Side-chain substitutions in a minibinder against a DUF3291 protein

The target was a DUF3291 domain-containing protein from Alphaproteobacteria, possibly a single domain of it. Its binding site combined helices and strands, with many aromatic and aliphatic side chains. The binder had 65 residues and three helices.

Target sequence: MPIISVTRFKPRSLLQLPSFAFHASRAIDQIRRAEGWIDGAVKRDADHAFWTMTVWKDEESMLAYVSGGAHGAAMPRLADMAVEASVVRWSTDSPVLPAWSEAVKRMRTAGRPSRLRRPGPDHVALAYPNASEVFGMRL

Starting binder: HFFFLFFHYFRLILKKAGGNKKERRKLLRAAVLGRPNAEEENVEMTEEQEKVLEEMEKAIEAALQ

This is the structural model for those sequences.
């Protein structure tokens, strides 16, 4: 059954972006080897957070992607670079991207905050009052 | 988990740029500004934003070697 995965993170400051870029680029082979992903989109919101959403053919494909590779080795550093980070996922009958409004609603209602070393005050609340898209693109 | 987010942004940027560094810089600039800017006139970056963009490009180059 197809799975939608939505993630949001807010870096501590713009100064964290080069470190995010470095670690993400070093794991590019894992992304290139990802099987079962179908589609995706990204956005920035009015609170300067980064959102992604992806569609996978099944949960096994999504889990293999998120849990493998150099991913785990970089995780402690990334947990220190963000003040907010959350994920939500759900099963769907149709392997198509949801509207961003649905993705935001699902994050607010069923999302789970990720473990961070120094979370900001809004990290666990998942309220996202400024979740409107200011920039985005289809992958 | 949240590590996943940057994979899509940077994977997309590398793929869309097709090895073209100017296109990569354009997409990274939009990410730093948090809005589209390559086709819009006179969107000025702050000094901090310009430094962040430069450091991001260096970091990507180092990681791709």
């Amino acid at each position: 059954m197809p799975i939608i995965s939505v993630t949001r993170f807010k870096p501590r400051s713009l100064l964290q972006l080069p470190s995010f870029a470095f670690h993400a680029s070093r794991a590019i082979d894992q992304i290139r080897r990802a099987e079962g992903w179908i589609d995706g989109a990204v956005k920035r919101d009015a609170d300067h957070a980064f959102w992604t959403m992806t569609v996978w053919k099944d949960e096994e494909s999504m889990l293999a992607y998120v849990s493998g590779g150099a991913h785990g080795a970089a995780m402690p550093r990334l947990a220190d670079m963000a003040v907010e980070a959350s994920v939500v996922r759900w099963s769907t009958d149709s392997p198509v991207l949801p509207a961003w409004s649905e993705a935001v609603k699902r994050m607010r209602t069923a999302g789970r905050p990720s473990r961070l070393r120094r979370p900001g005050p809004d990290h666990v609340a998942l309220a996202y009052p400024n979740a409107s898209e200011v920039f985005g693109m289809r992958l | 988990h949240f590590f996943f987010l940057f994979f899509h942004y940077f994977r997309l940027i590398l793929k869309k740029a097709g090895g073209n560094k100017k296109e990569r810089r354009k997409l990274l600039r939009a990410a730093v500004l948090g809005r589209p800017n390559a086709e819009e006139e006179n969107v000025e970056m702050t000094e901090e934003q310009e430094k962040v963009l430069e450091e991001m490009e260096k970091a990507i180059e180092a990681a791709l070697q």

Every structure and effect reported here came from computational prediction, not from measurement. Substitutions always refer to the binder, and each mutant was built on and compared with the current lead, initially the starting binder.

1. M56->E/A59->P changed two residues of helix 3 that rested on target L17 and P18, and on target F22, respectively. The result was a large predicted loss. No reliable pose emerged, plausibly because glutamate put charge against a nonpolar patch, proline disrupted the helix, or both.

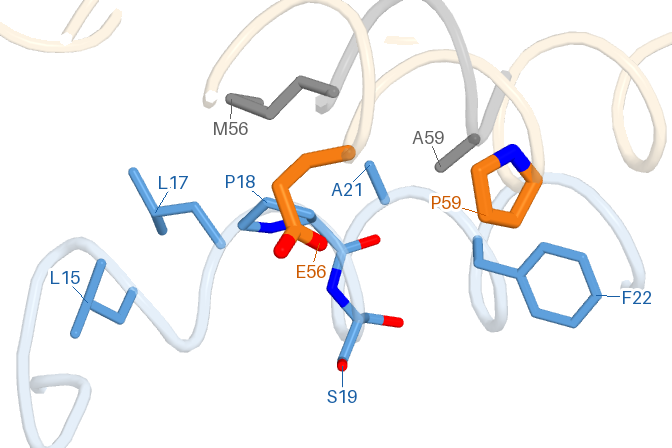
M56->E/A59->P laid onto the earlier pose near target L17, P18 and F22, with old side chains gray, new ones orange and target residues blue. Only one of the repeated predictions is pictured each time, with dashes for its possible hydrogen bonds; the discussion ignores those that don't recur across predictions.

2. F2->L/L5->D replaced N-terminal residues that touched target A79 and T7, respectively. Predicted affinity was essentially unchanged, and the starting binder remained the lead. Neither new residue held a steady contact, suggesting that the original two contributed little in this pose.

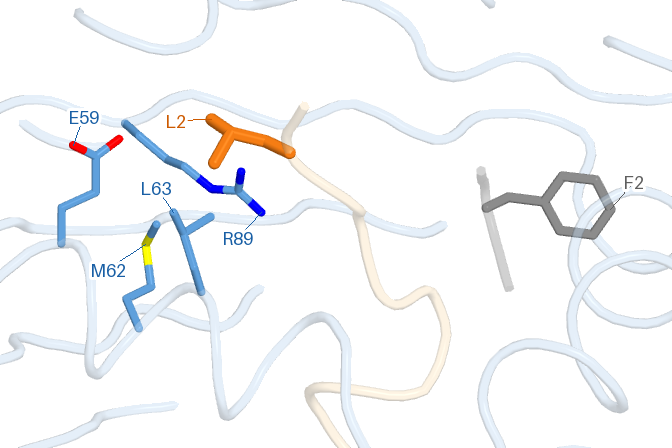
F2->L, with the old binder laid onto the new pose, near target E59, M62, L63 and R89.

3. Y9->F removed the hydroxyl from a helix 1 ring lying against target V42, K43, R44 and F50. Predicted affinity stayed about level, and the substitution was not kept. The phenylalanine retained target V42 and F50 and reached F135, so the hydroxyl appeared dispensable.

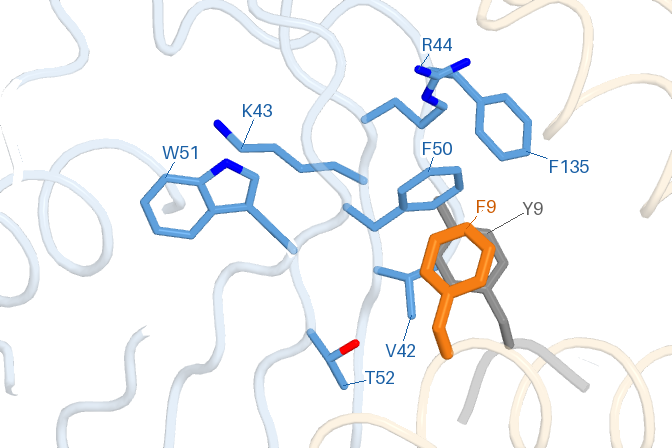
Y9->F among target V42, K43, R44, F50 and F135.

4. F7->V/L64->Q altered a helix 1 ring that met target A24 and A27, and a helix 3 leucine with no steady partner. A large predicted gain made this mutant the current lead. V7 sat against target H23 and A24, while Q64 grazed target S25. Binder L14 also gained target A24, and the backbone of binder I60 hydrogen-bonded to target S25. A smaller residue at 7 may have let the helices settle closer, although neither substitution was tested alone.

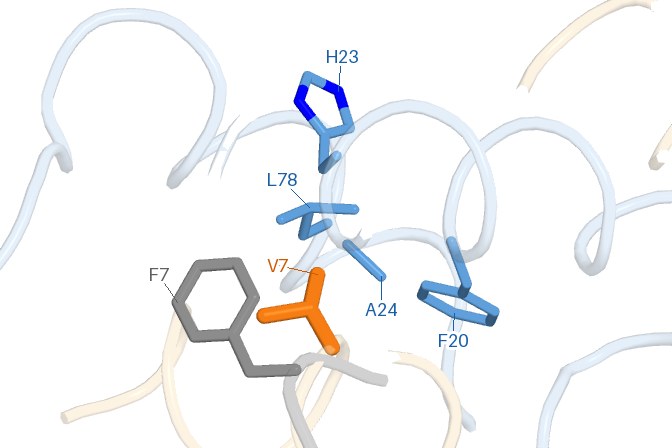
F7->V, with the old binder laid onto the new pose, beside target F20, H23, A24 and L78.

5. L12->R/I13->E/A31->F/R35->D changed four positions. Binder L12 had packed against target I31, T52 and L139, and I13 had brushed target V42 and M137. The A31 backbone had hydrogen-bonded to target R44, and R35 had touched target F135. Predicted affinity was far lower, and the mutant was dropped. The complex had no dependable pose. New charges on the nonpolar face of helix 1 were a likely cause, though not an isolated one.

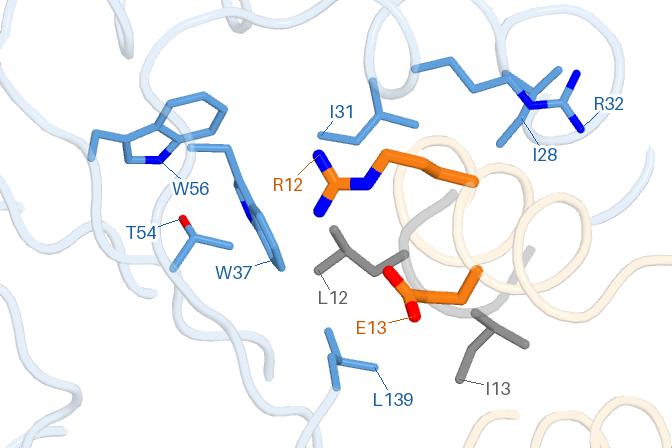
L12->R/I13->E laid onto the earlier pose near target I31, W37, T54 and L139.

6. E55->M replaced a helix 3 glutamate lying on target P18. This gave a predicted gain, and the mutant became the current lead. Methionine touched the same proline, whose nonpolar ring probably suited an uncharged, flexible neighbor better than a carboxylate.

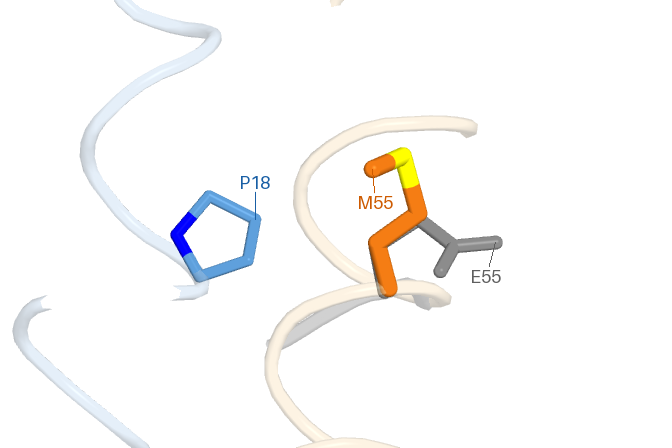
E55->M beside target P18.

7. L5->P/G34->F changed the first residue of helix 1, which touched target T7, and a loop glycine that skimmed target R44, V134 and F135. The predicted loss was large, so the lead stood. In a shifted pose, P5 spread onto target F9 and F50 through T52, while F34 added target D45, A46 and H48. The bulky loop residue may have displaced the binder despite these extra contacts.

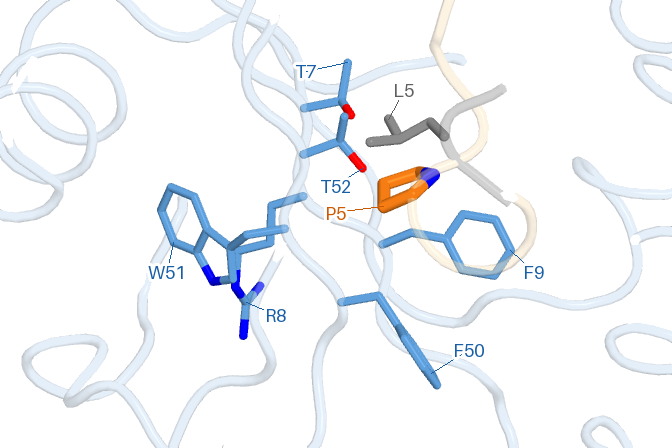
L5->P, with the old binder laid onto the new pose, near target T7, F9, F50 and T52.

8. R11->H shortened a helix 1 residue that packed against target I28, Q30, I31 and Y65 and hydrogen-bonded to Y65 and the A27 backbone. Predicted affinity was lower, and the lead kept its arginine. Histidine preserved the bond to target Y65 but lost the one to A27, perhaps lacking the reach in this setting.

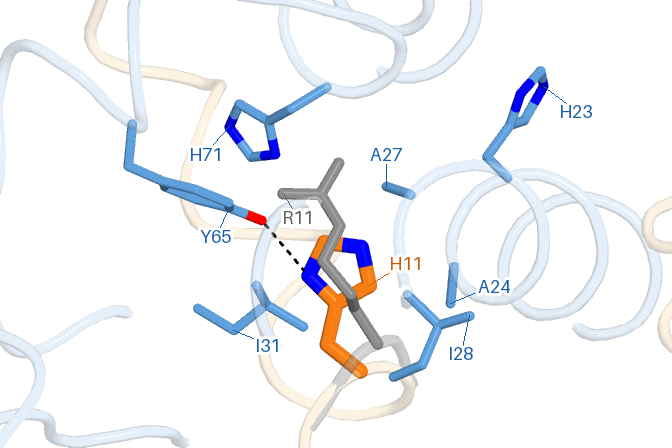
R11->H among target A24, A27, I28, I31 and Y65.

9. L5->P/F6->A/R11->H/E39->M combined three helix 1 substitutions with one in a loop. Binder L5 had touched target T7, and F6 had contacted a broad patch including target F9, F20, M75 and L78. R11 had bonded to target A27 and Y65, and E39 had rested on target F135. Predicted affinity was higher, and all four passed into the current lead. P5 added target A85, A6 kept only target F9 and F20, and M39 stayed on target F135. H11 now hydrogen-bonded to target Y65 and the backbones of both A24 and A27. Since histidine alone had given a loss, its value seemed to depend on context. Trimming position 6 may have let the helix reseat, but no single substitution could be credited.

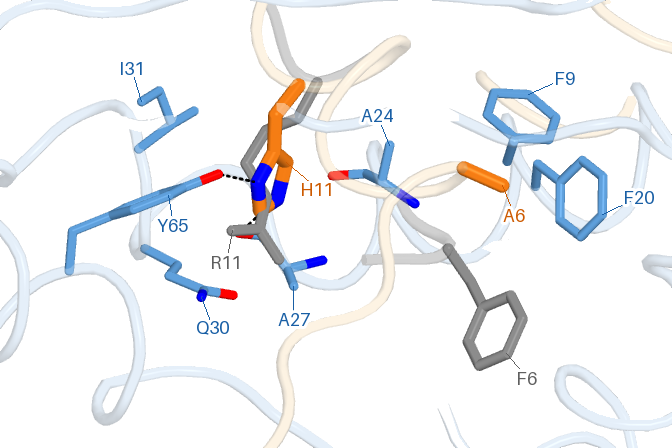
R11->H/F6->A near target F9, F20, A24, A27 and Y65.

10. H1->R/L27->I/A31->G/A38->F altered residues that contacted target S67, M137, R44 and F135, respectively. The mutant showed a large predicted loss and was set aside. R1 and F38 had no steady partners, whereas I27 and G31 kept the earlier contacts. Besides the lost contacts, helix 2 may have suffered, since isoleucine and especially glycine favor helices less than the residues they replaced.

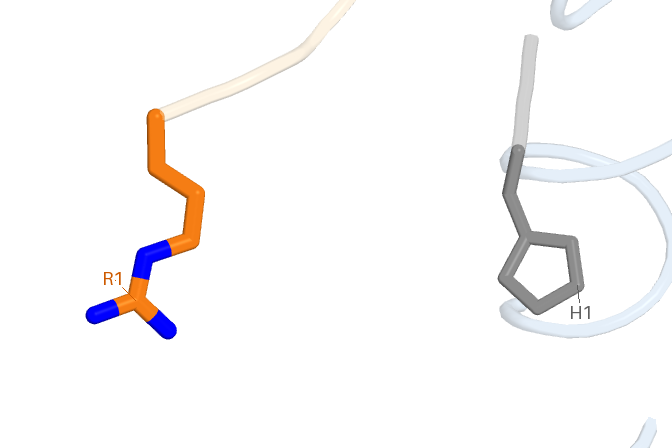
H1->R, with the old binder laid onto the new pose and no target residue close enough to draw.

11. K16->Q removed a charge from a helix 1 residue touching target M137 and L139. The predicted effect was negligible, and the lead retained lysine. Glutamine kept only target L139, suggesting that neither the charge nor this M137 contact mattered much.

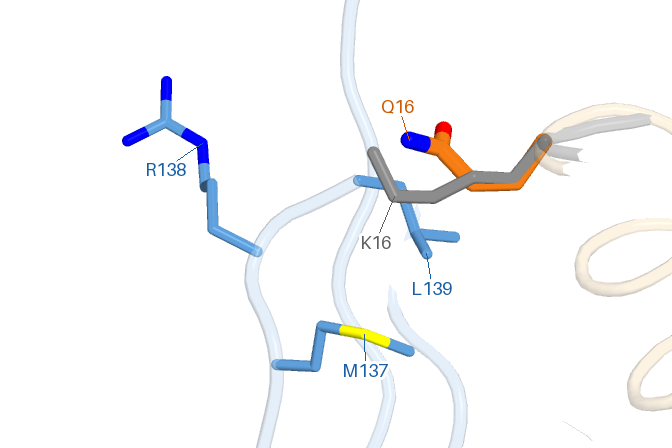
Q16 from K16->Q beside target M137, R138 and L139.

12. Q49->L changed a helix 3 residue that only grazed target L14. Predicted affinity fell sharply, and the lead was unchanged. Leucine made the same marginal contact, while far away binder H1 lost target S67 and binder F3 lost target T7 and Y65. The local contacts did not explain so large an effect.

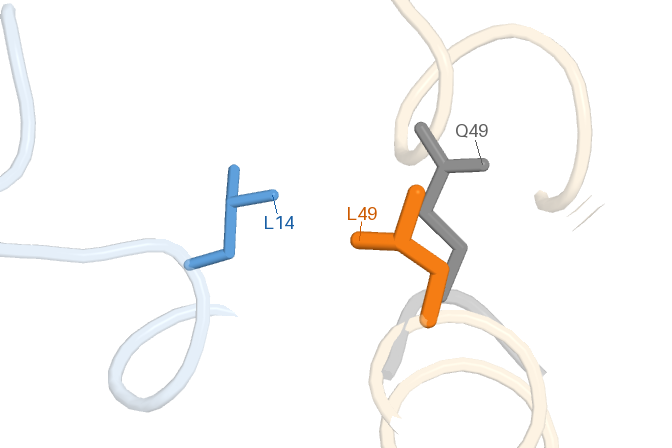
Q49->L beside target L14.

13. V7->A/F10->G trimmed two helix 1 residues, the first packed against target H23, A24 and L78 and the second against target L17, F20 and A21. A large predicted loss followed, and neither was kept. Both replacements made only glancing contacts. The pair probably left a hollow in the interface, and glycine may also have loosened the helix.

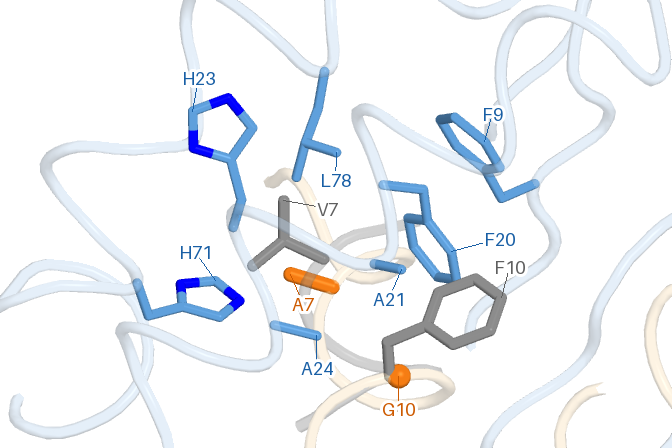
V7->A/F10->G near target F20, A21, H23, A24 and L78.

14. L27->E replaced the helix 2 leucine that lay against target M137. Predicted affinity was much lower, so leucine stayed. Glutamate still reached target M137, but the N-terminal contacts lost in mutant 12 disappeared again. A carboxylate was probably a poor partner for methionine, and it may also have disturbed the binder's own packing.

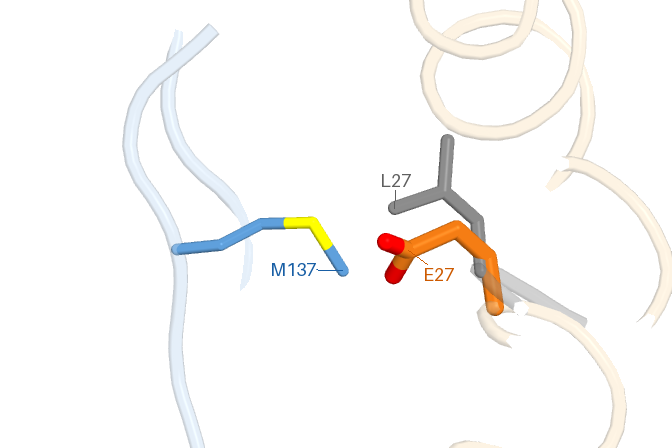
L27->E beside target M137.

15. F4->Y/P5->K/L12->V/L33->P changed three contact residues and one without a steady partner, L33 in helix 2. Binder F4 had touched target L78, A79 and L116, P5 had touched target T7 and A85, and L12 had lain against target W37, V42, T52, T54 and L139. The mutant was discarded after a large predicted loss. Y4 and K5 formed hydrogen bonds to target S5 and S114, respectively, and P33 reached target L14, H48 and F50, but V12 lost both threonines. The new bonds apparently could not offset the rearranged N terminus, the reduced packing or a proline in helix 2.

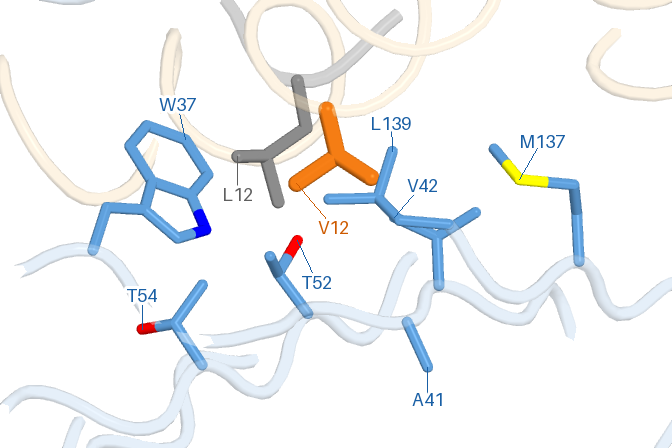
L12->V among target W37, V42, T52, T54 and L139.

16. A6->F/H11->R/A31->L/M55->E restored three starting residues and enlarged a fourth. Binder A6 had touched target F9 and F20, H11 had bonded to target A24, A27 and Y65, A31 had bonded to target R44, and M55 had covered target P18. Predicted affinity dropped steeply, and the lead held. The pose shifted, with F6 reaching target L17, A24 and F50, and R11 losing all of histidine's hydrogen bonds. L31 added target F50, and E55 stayed on target P18. This fitted the idea that positions 6 and 11 worked together, though the other two substitutions may have shared the blame.

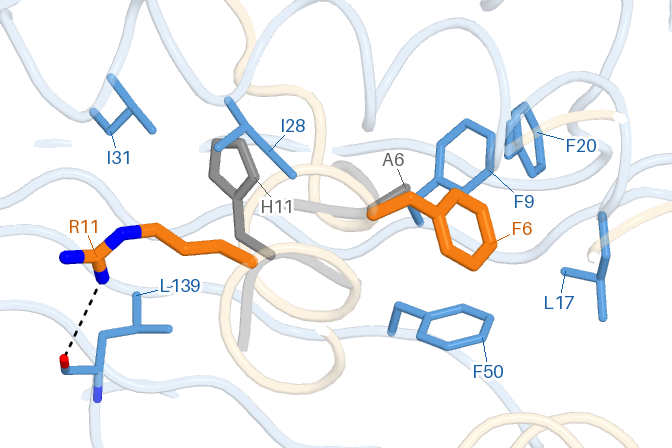
H11->R/A6->F, with the old binder laid onto the new pose, near target F9, F20, I28 and I31.

The best design was mutant 9, carrying L5->P/F6->A/F7->V/R11->H/E39->M/E55->M/L64->Q. Its modelled interface was confident, and its predicted affinity was far higher than that of the starting binder.

Final binder: HFFFPAVHYFHLILKKAGGNKKERRKLLRAAVLGRPNAMEENVEMTEEQEKVLEMMEKAIEAAQQ

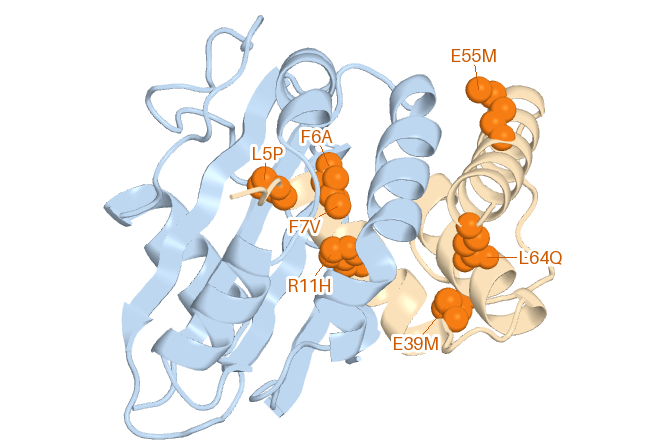
The final complex, with the target pale blue, the binder pale orange and side chains that differ from the start as orange spheres.

Against this target, the predictions favored a largely nonpolar helix 1 with side chains of carefully matched size. The best arrangement had alanine at binder position 6 and valine at 7, facing target F20 and A24. Larger residues flanked them: an aromatic at 9 against target V42 and F50, phenylalanine at 10 against target F20, and leucine at 12 against target W37 and T52. Histidine at 11 supplied hydrogen bonds to the target helix and Y65, but was favored only alongside the other substitutions of mutant 9.

Elsewhere, the predictions favored leucine at binder position 27 against target M137, and nonpolar residues at 55, 56 and 59 over target L17, P18 and F22. Position 16 tolerated glutamine, while 49 did not tolerate leucine, for unclear reasons. Charges at 12, 27, 55 or 56, glycine or proline within helices, and bulky loop residues at 34 or 38 all accompanied lower predicted affinity, though mostly in combination with other substitutions.